# Fitting a helical minibinder to thioredoxin TrxC

How does a small helical protein grip a surface that mixes exposed backbone, a few greasy patches and charges of both signs? Nonpolar groups need covering, while polar groups that lose their water need new partners. That is the problem posed by this site on thioredoxin TrxC from Paracoccaceae.

Target sequence: MAEGLKLTCLECGQVNRVPADRLGSGPICGVCGATLADGRVREVDLAMLEKAARTDALPLVVDFWAPWCGPCRMMAPQYSEAAKALKGAARLVKLNTEEHPEAGSRYGIRGIPMLAAYRGGREAARQAGAMPAAGIVDWVRRAV

Starting binder: DIYERYIRFAEFAVRIMREKGYEKFADIAEFYLHLLEYLYEQGTEESYESMEHVYKLLLKLVKKFEELERQ

A model of the two together, with the target as the first chain:
């Protein structure tokens, strides 16, 4: 019997268990106090991405981006709006491939921006190219 | 053209790095190669400007590789 959904704290890495009916109540990490599912986009490194994607009960979405990428920069506010709309349904993170180029190779990124969605420890879908917030929300809901 | 030469240089860098056993360097160079190929296919002035940036990142990686080879 699952007594809570596993969520990796995106600040410290602690795996927390959050009852499903408490996801909207502003759950916080029991170790560091950071919010766990507040609809805000967090930047992650490769180790955090791998852990959260493998462990989390909620779907995780990652935006692979870089500062030099014009379409990536134009999509950023749309991605933030999508994260707010998906609060409680999925967590949206981003990973800077200029800072972490090894993540580009690890995840087979062949162009950016690239969105990838994870559910149940596996990649459910990926999509190249910038999208408006409504498109991102629709894409995530279909993928997970 | 010059952008095709960026791609060919990236291919060469990947090959040499793998031949010398620098697999992590080669993996990163291959990621840059894929980005260069993707940007070239877009064919816009902005994508070509982005290729300039990615090529500079590749050159920095090559410089680090060359420094390790001298040791």
């Amino acid at each position: 019997m699952a007594e809570g959904l596993k969520l990796t704290c995106l600040e410290c890495g602690q795996v927390n268990r959050v009852p499903a009916d408490r996801l909207g109540s502003g759950p916080i990490c029991g170790v560091c106090g950071a919010t766990l599912a507040d609809g805000r986009v967090r930047e992650v490194d490769l180790a955090m991405l791998e852990k959260a994607a493998r462990t989390d009960a909620l779907p995780l979405v990652v935006d692979f981006w870089a500062p030099w990428c014009g379409p990536c920069r134009m999509m950023a506010p749309q991605y933030s709006e999508a994260a707010k709309a998906l609060k409680g349904a999925a967590r949206l993170v981003k990973l800077n491939t200029e800072e972490h180029p090894e993540a580009g190779s690890r995840y087979g990124i062949r162009g950016i921006p690239m969105l990838a969605a994870y559910r149940g420890g596996r990649e459910a879908a990926r999509q190249a190219g910038a999208m408006p917030a409504a498109g991102i929300v629709d894409w995530v809901r279909r993928a997970v | 053209d010059i952008y095709e030469r960026y791609i060919r240089f990236a291919e060469f860098a990947v090959r040499i790095m793998r031949e010398k056993g620098y697999e992590k360097f080669a993996d990163i160079a291959e990621f840059y190669l894929h980005l260069l190929e993707y940007l070239y296919e877009q064919g816009t002035e902005e994508s070509y400007e982005s290729m300039e940036h990615v090529y500079k990142l590749l050159l920095k990686l090559v410089k680090k590789f060359e420094e390790l080879e001298r040791q």

Every structure and binding effect described here is predicted by computation, not measured.

The target offers W68, T97, E98 and the stretch I109 to I112 on loops, and P101, G104 and S105 on a helix. The binder meets them with its second and third helices. Each step makes replacements in the current lead, the best design so far, and is judged against it.

## D27→E + Y38→L

What comes of lengthening an acid and trading a tyrosine for leucine? The pair is computed to be strongly unfavorable. In helix 2, binder D27 grazes target S105 and Y38 rests on target G111, but the variant has no reliable binding pose. Leucine cannot hydrogen-bond to the exposed backbone there, which may matter, although either replacement could be responsible.

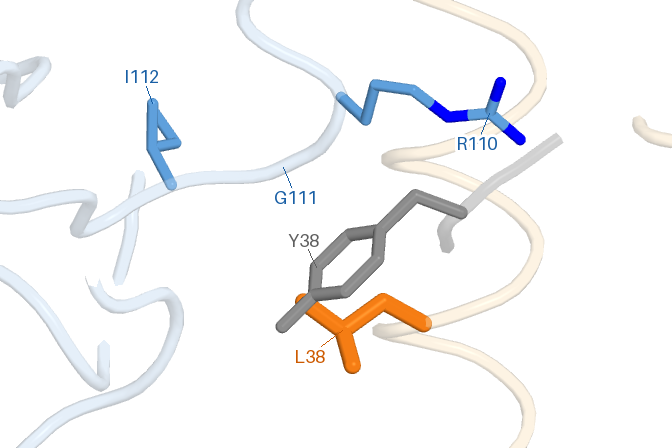
Y38→L near target R110, G111 and I112, with the old side chain gray, the new one orange and target residues blue. Throughout, dashed lines are the polar contacts of just the one model drawn; the discussion ignores those that don't recur across predictions.

## F31→N + V54→I

How do a small amide in helix 2 and an extra methyl group in helix 3 fare? They are computed to be very unfavorable, leaving the binder's placement uncertain. Binder F31 spans target T97, P101, G104, S105 and I109, while V54 touches target W68. Asparagine probably cannot cover so broad a patch, though isoleucine might also crowd the tryptophan.

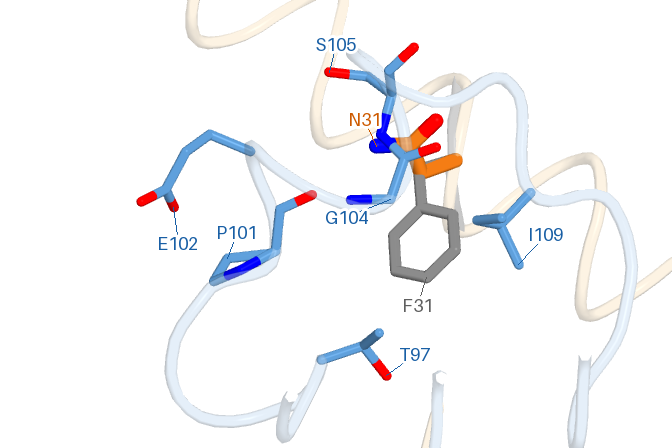
F31→N overlaid on the lead's pose, near target T97, P101, G104, S105 and I109.

## D27→E + H53→R

What happens when the longer acid comes with an arginine? The result is computed to be highly unfavorable. Binder H53, in helix 3, both lies against target W68 and hydrogen-bonds to target E98. Arginine could pair with that acid in principle, yet no dependable pose emerges. Its reach may be unsuitable, but the replacement of binder D27 beside target S105 remains a suspect too.

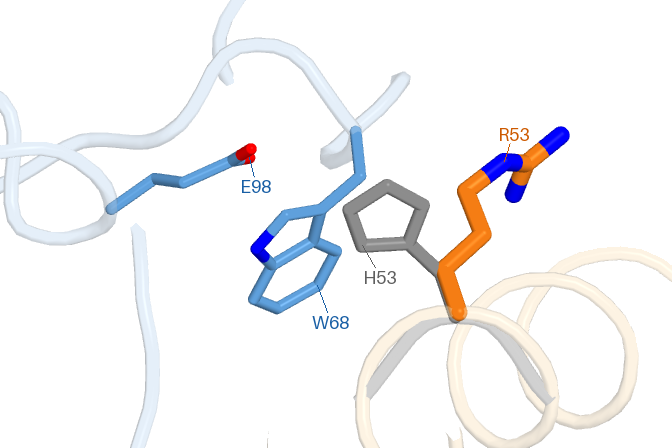
H53→R overlaid on the lead's pose, with target W68 and E98.

## D27→L + I28→L

What do two neighboring leucines do? Together they are computed to be strongly unfavorable, and the complex is no longer well defined. Binder D27 gives up its charge beside target S105, while I28, which touches target P101, changes only its branching. These modest contacts do not explain so large a loss.

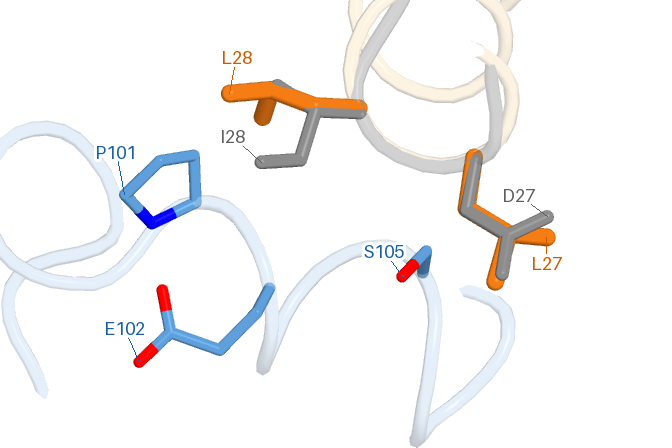
D27→L and I28→L overlaid on the lead's pose, near target P101, E102 and S105.

## L35→W + E37→D

How does the site respond to a larger hydrophobic group and a shorter acid? This step is computed to be unfavorable by a wide margin, with no trustworthy pose. Binder L35 fits against target W68 and G111, whereas E37 has no lasting target contact. Tryptophan may be too bulky for that space, and aspartate may weaken helix 2.

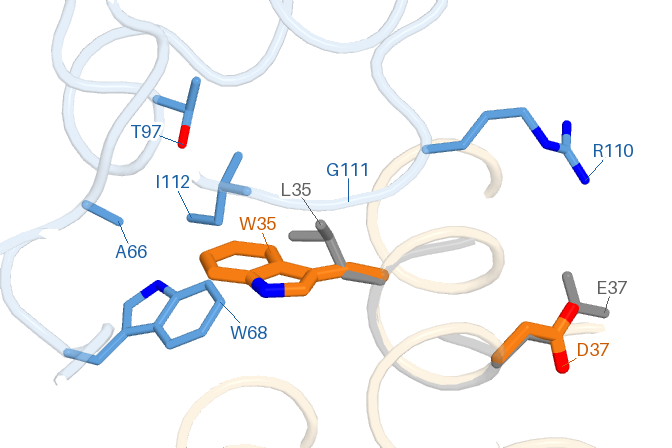
L35→W and E37→D overlaid on the lead's pose, near target W68, T97, R110 and G111.

## I28→R + F31→H

What follows when two hydrophobic residues turn polar? The combination is computed to be very unfavorable. Binder I28 and F31 both cover target P101 in the current lead, and the variant finds no convincing placement. Histidine keeps a ring, but it and arginine are presumably poorer covers for a nonpolar proline.

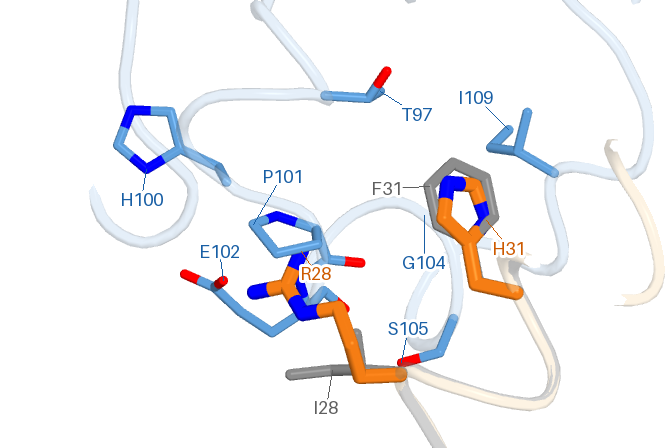
I28→R and F31→H overlaid on the lead's pose, near target T97, P101, G104 and I109.

## F31→L + L57→F

What if a phenylalanine and a leucine trade places? The exchange is computed to be unfavorable. The binder adopts a different pose, in which neither new residue keeps steady contact with the target. Binder F31 loses its patch around target P101, and position 57 in helix 3 leaves target E98. Shape therefore seems to count as well as hydrophobicity.

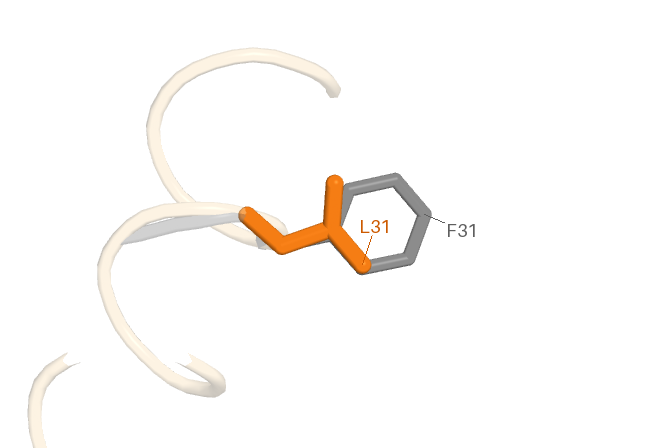
F31→L with the old binder overlaid on the new pose, and no target residue near enough to draw.

## Y32→F + L57→A

What is the effect of removing a hydroxyl and trimming a leucine? It is computed to be highly unfavorable, and no reliable pose remains. Binder Y32 leans on target P101, and L57 on target E98. Alanine would give up much of the latter contact, while the hydroxyl has no evident target partner, so the size of the loss is only partly explained.

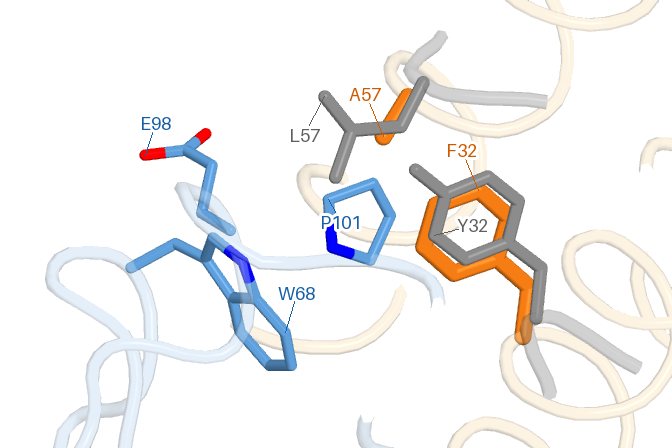
Y32→F and L57→A, with target W68, E98 and P101.

## L35→P + L57→F

How do proline and phenylalanine serve in place of two leucines? They are computed to be strongly unfavorable, with the binding geometry unresolved. Proline lacks the backbone NH that a helix needs, so it could distort helix 2 just where binder L35 meets target W68 and G111. The larger ring at binder position 57, beside target E98, may add to the trouble.

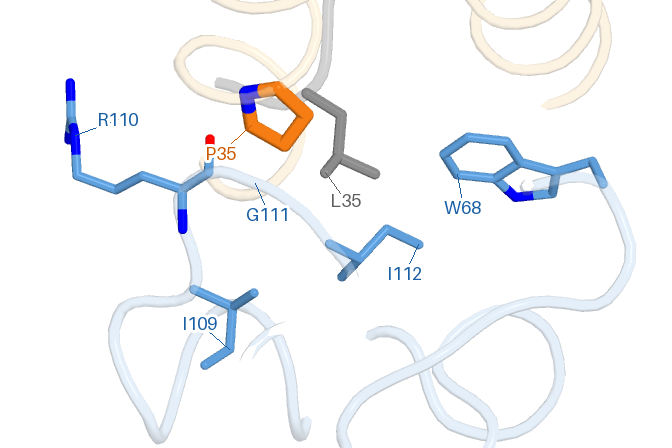
L35→P overlaid on the lead's pose, near target W68, R110, G111 and I112.

## H34→Y + L57→N

What do a tyrosine in helix 2 and an asparagine in helix 3 bring? The outcome is computed to be very unfavorable. Binder H34 lies along target R110 and hydrogen-bonds to it, and L57 touches target E98, but the variant cannot be placed with confidence. Tyrosine may be too long for that spot, or asparagine a poor substitute for leucine's nonpolar surface.

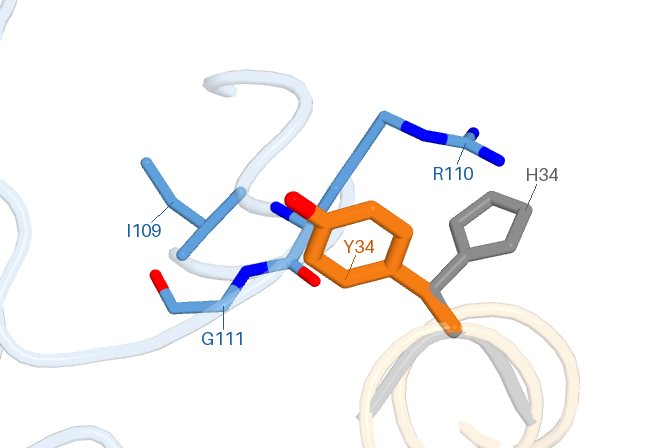
H34→Y overlaid on the lead's pose, with target I109, R110 and G111.

## F31→S + L35→T

What happens with small hydroxyl side chains a helical turn apart? This pair is computed to be heavily unfavorable and yields no credible pose. Between them, binder F31 and L35 cover the target from P101 across to W68. Serine and threonine likely leave much of that surface bare, and both favor helices less.

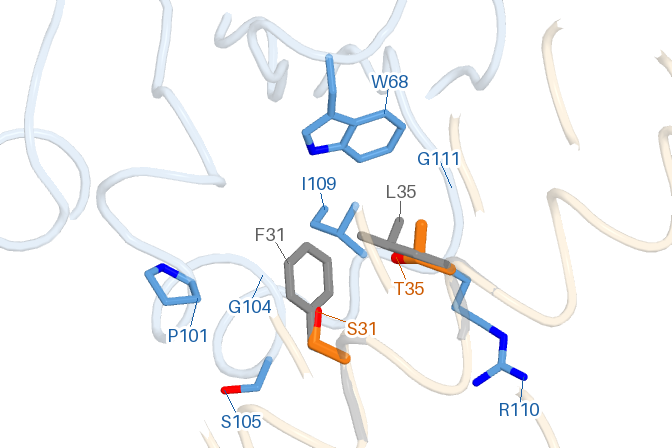
F31→S and L35→T overlaid on the lead's pose, near target W68, P101, I109 and G111.

## E37→V + E46→H

How does the binder respond to losing two peripheral acids? The step is computed to be strongly unfavorable, again without a settled pose. Binder E37 makes no steady target contact, and E46 in helix 3 only brushes target G70 and P71. The contacts offer no explanation; an effect on the binder's own helices or charge is possible.

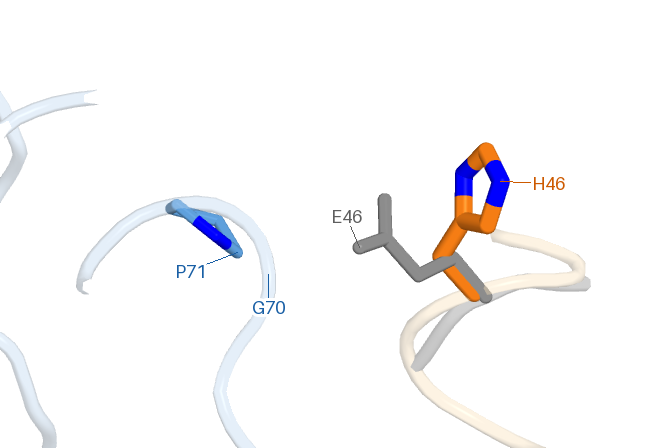
E46→H overlaid on the lead's pose, beside target G70 and P71.

## L35→E + L57→A

What results from turning one leucine into an acid and another into alanine? The change is computed to be unfavorable. Binder E35 still touches target W68 and G111 and adds hydrogen bonds to the backbone of G111 and I112, while binder E41 gains a salt bridge to target R110.

However, binder A57 no longer holds target E98, F31 leaves target P101, and H34 and H53 lose their hydrogen bonds to target R110 and E98. The new polar contacts apparently fail to repay those losses. The starting design remains the current lead.

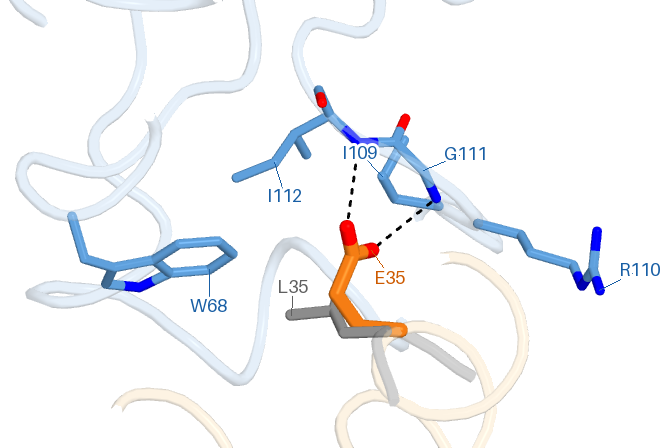
L35→E with target W68, R110, G111 and I112.

## A13→V + Y38→E

What about a valine in helix 1 together with an acid in helix 2? This pair is computed to be favorable and becomes the current lead. Binder position 13 has no steady target contact before or after. At position 38, tyrosine's packing on target G111 gives way to glutamate's light touch on R110 and G111.

The contacts alone do not explain the gain. Glutamate may benefit from the arginine's nearby charge, or valine may firm up the binder's fold. Both replacements carry forward.

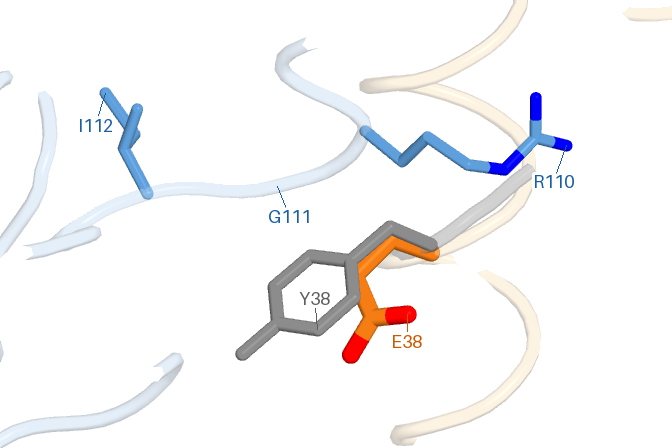
Y38→E with target R110, G111 and I112.

## E38→Q + E52→K

How do an amide and a lysine compare with two glutamates? They are computed to be favorable, and both pass into the current lead. Binder Q38 sits against target G111 and hydrogen-bonds to the backbone of I112, where E38 made only glancing contact with the loop. An amide can both donate and accept hydrogen bonds, which plausibly suits exposed backbone. Binder position 52, in helix 3, has no steady target contact with either residue, but its charge reversal could still contribute.

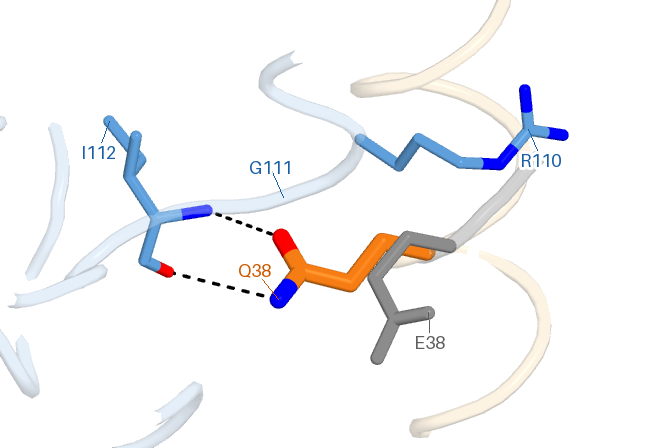
E38→Q with target R110, G111 and I112.

## H34→D + Q38→D

What do two aspartates near the target's arginine achieve? They are computed to be roughly neutral, so the current lead stays. Binder D34 still touches target R110 and D38 still touches G111, but the hydrogen bonds to R110 and the I112 backbone disappear. Binder F31 also takes over from D27 against target S105. Attraction to the arginine may offset the missing bonds, which do not appear indispensable.

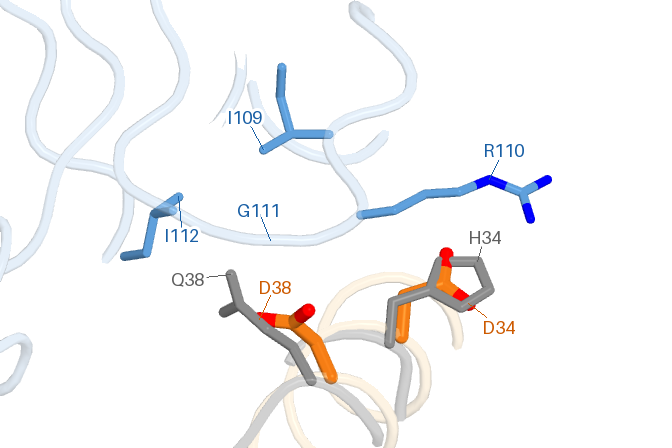
H34→D and Q38→D with target I109, R110, G111 and I112.

## L35→R + Q38→E

What comes of putting opposite charges on adjacent turns of helix 2? The result is computed to be strongly unfavorable, with no dependable pose. In the current lead, binder L35 nestles against target W68, G111 and I112, and Q38 bonds to the I112 backbone. Since E38 was compatible with an earlier lead, the likelier cause is the long, charged arginine near target R110, though it is not tested alone.

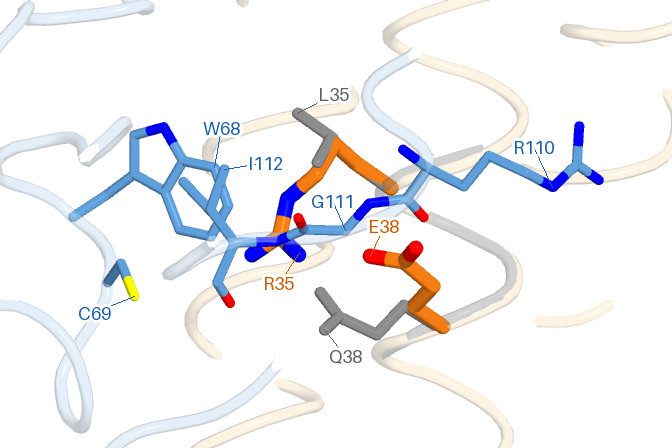
L35→R and Q38→E overlaid on the lead's pose, near target W68, R110, G111 and I112.

## What this target wants

The best design overall carries A13→V + Y38→Q + E52→K. Its predicted binding is far better than the starting design's, and its interface is modelled with confidence.

Final binder: DIYERYIRFAEFVVRIMREKGYEKFADIAEFYLHLLEQLYEQGTEESYESMKHVYKLLLKLVKKFEELERQ

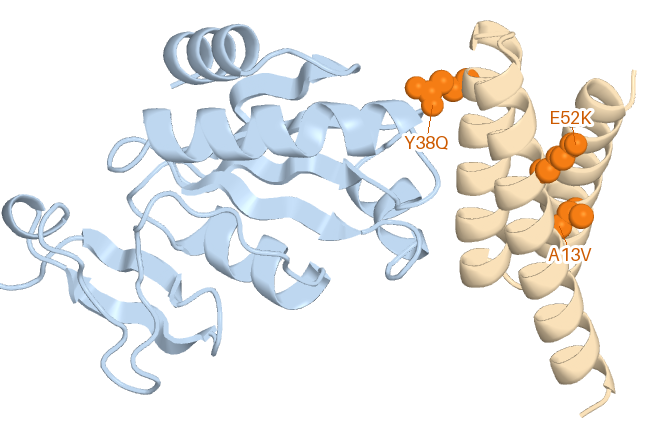
The whole final complex, with the target pale blue, the binder pale orange and the side chains that differ from the start as orange spheres.

The predictions favor keeping two packed patches. Binder F31, flanked by I28 and Y32, covers target P101, with its broad ring also reaching T97, G104 and I109. Binder L35, L39, S50, H53 and V54 surround target W68. S50 also hydrogen-bonds to that residue's backbone, and H53 to target E98, against which L57 rests.

Along the target's R110 to I112 loop, the predictions favor polar side chains. The best design has H34 bonded to the arginine and Q38 to the backbone, though a pair of aspartates does about as well. Binder V13 and K52 accompany the gains without steady target contacts.

Replacements always come in pairs here, so advice about single positions is an inference. Still, every variant that alters binder F31, L35 or L57 is computed to be unfavorable. The predictions argue against shrinking those side chains or making them polar, against extra bulk at 35 or 57, and against proline within helix 2. They also discourage trading established packing for new hydrogen bonds, or assuming that peripheral residues can be changed freely.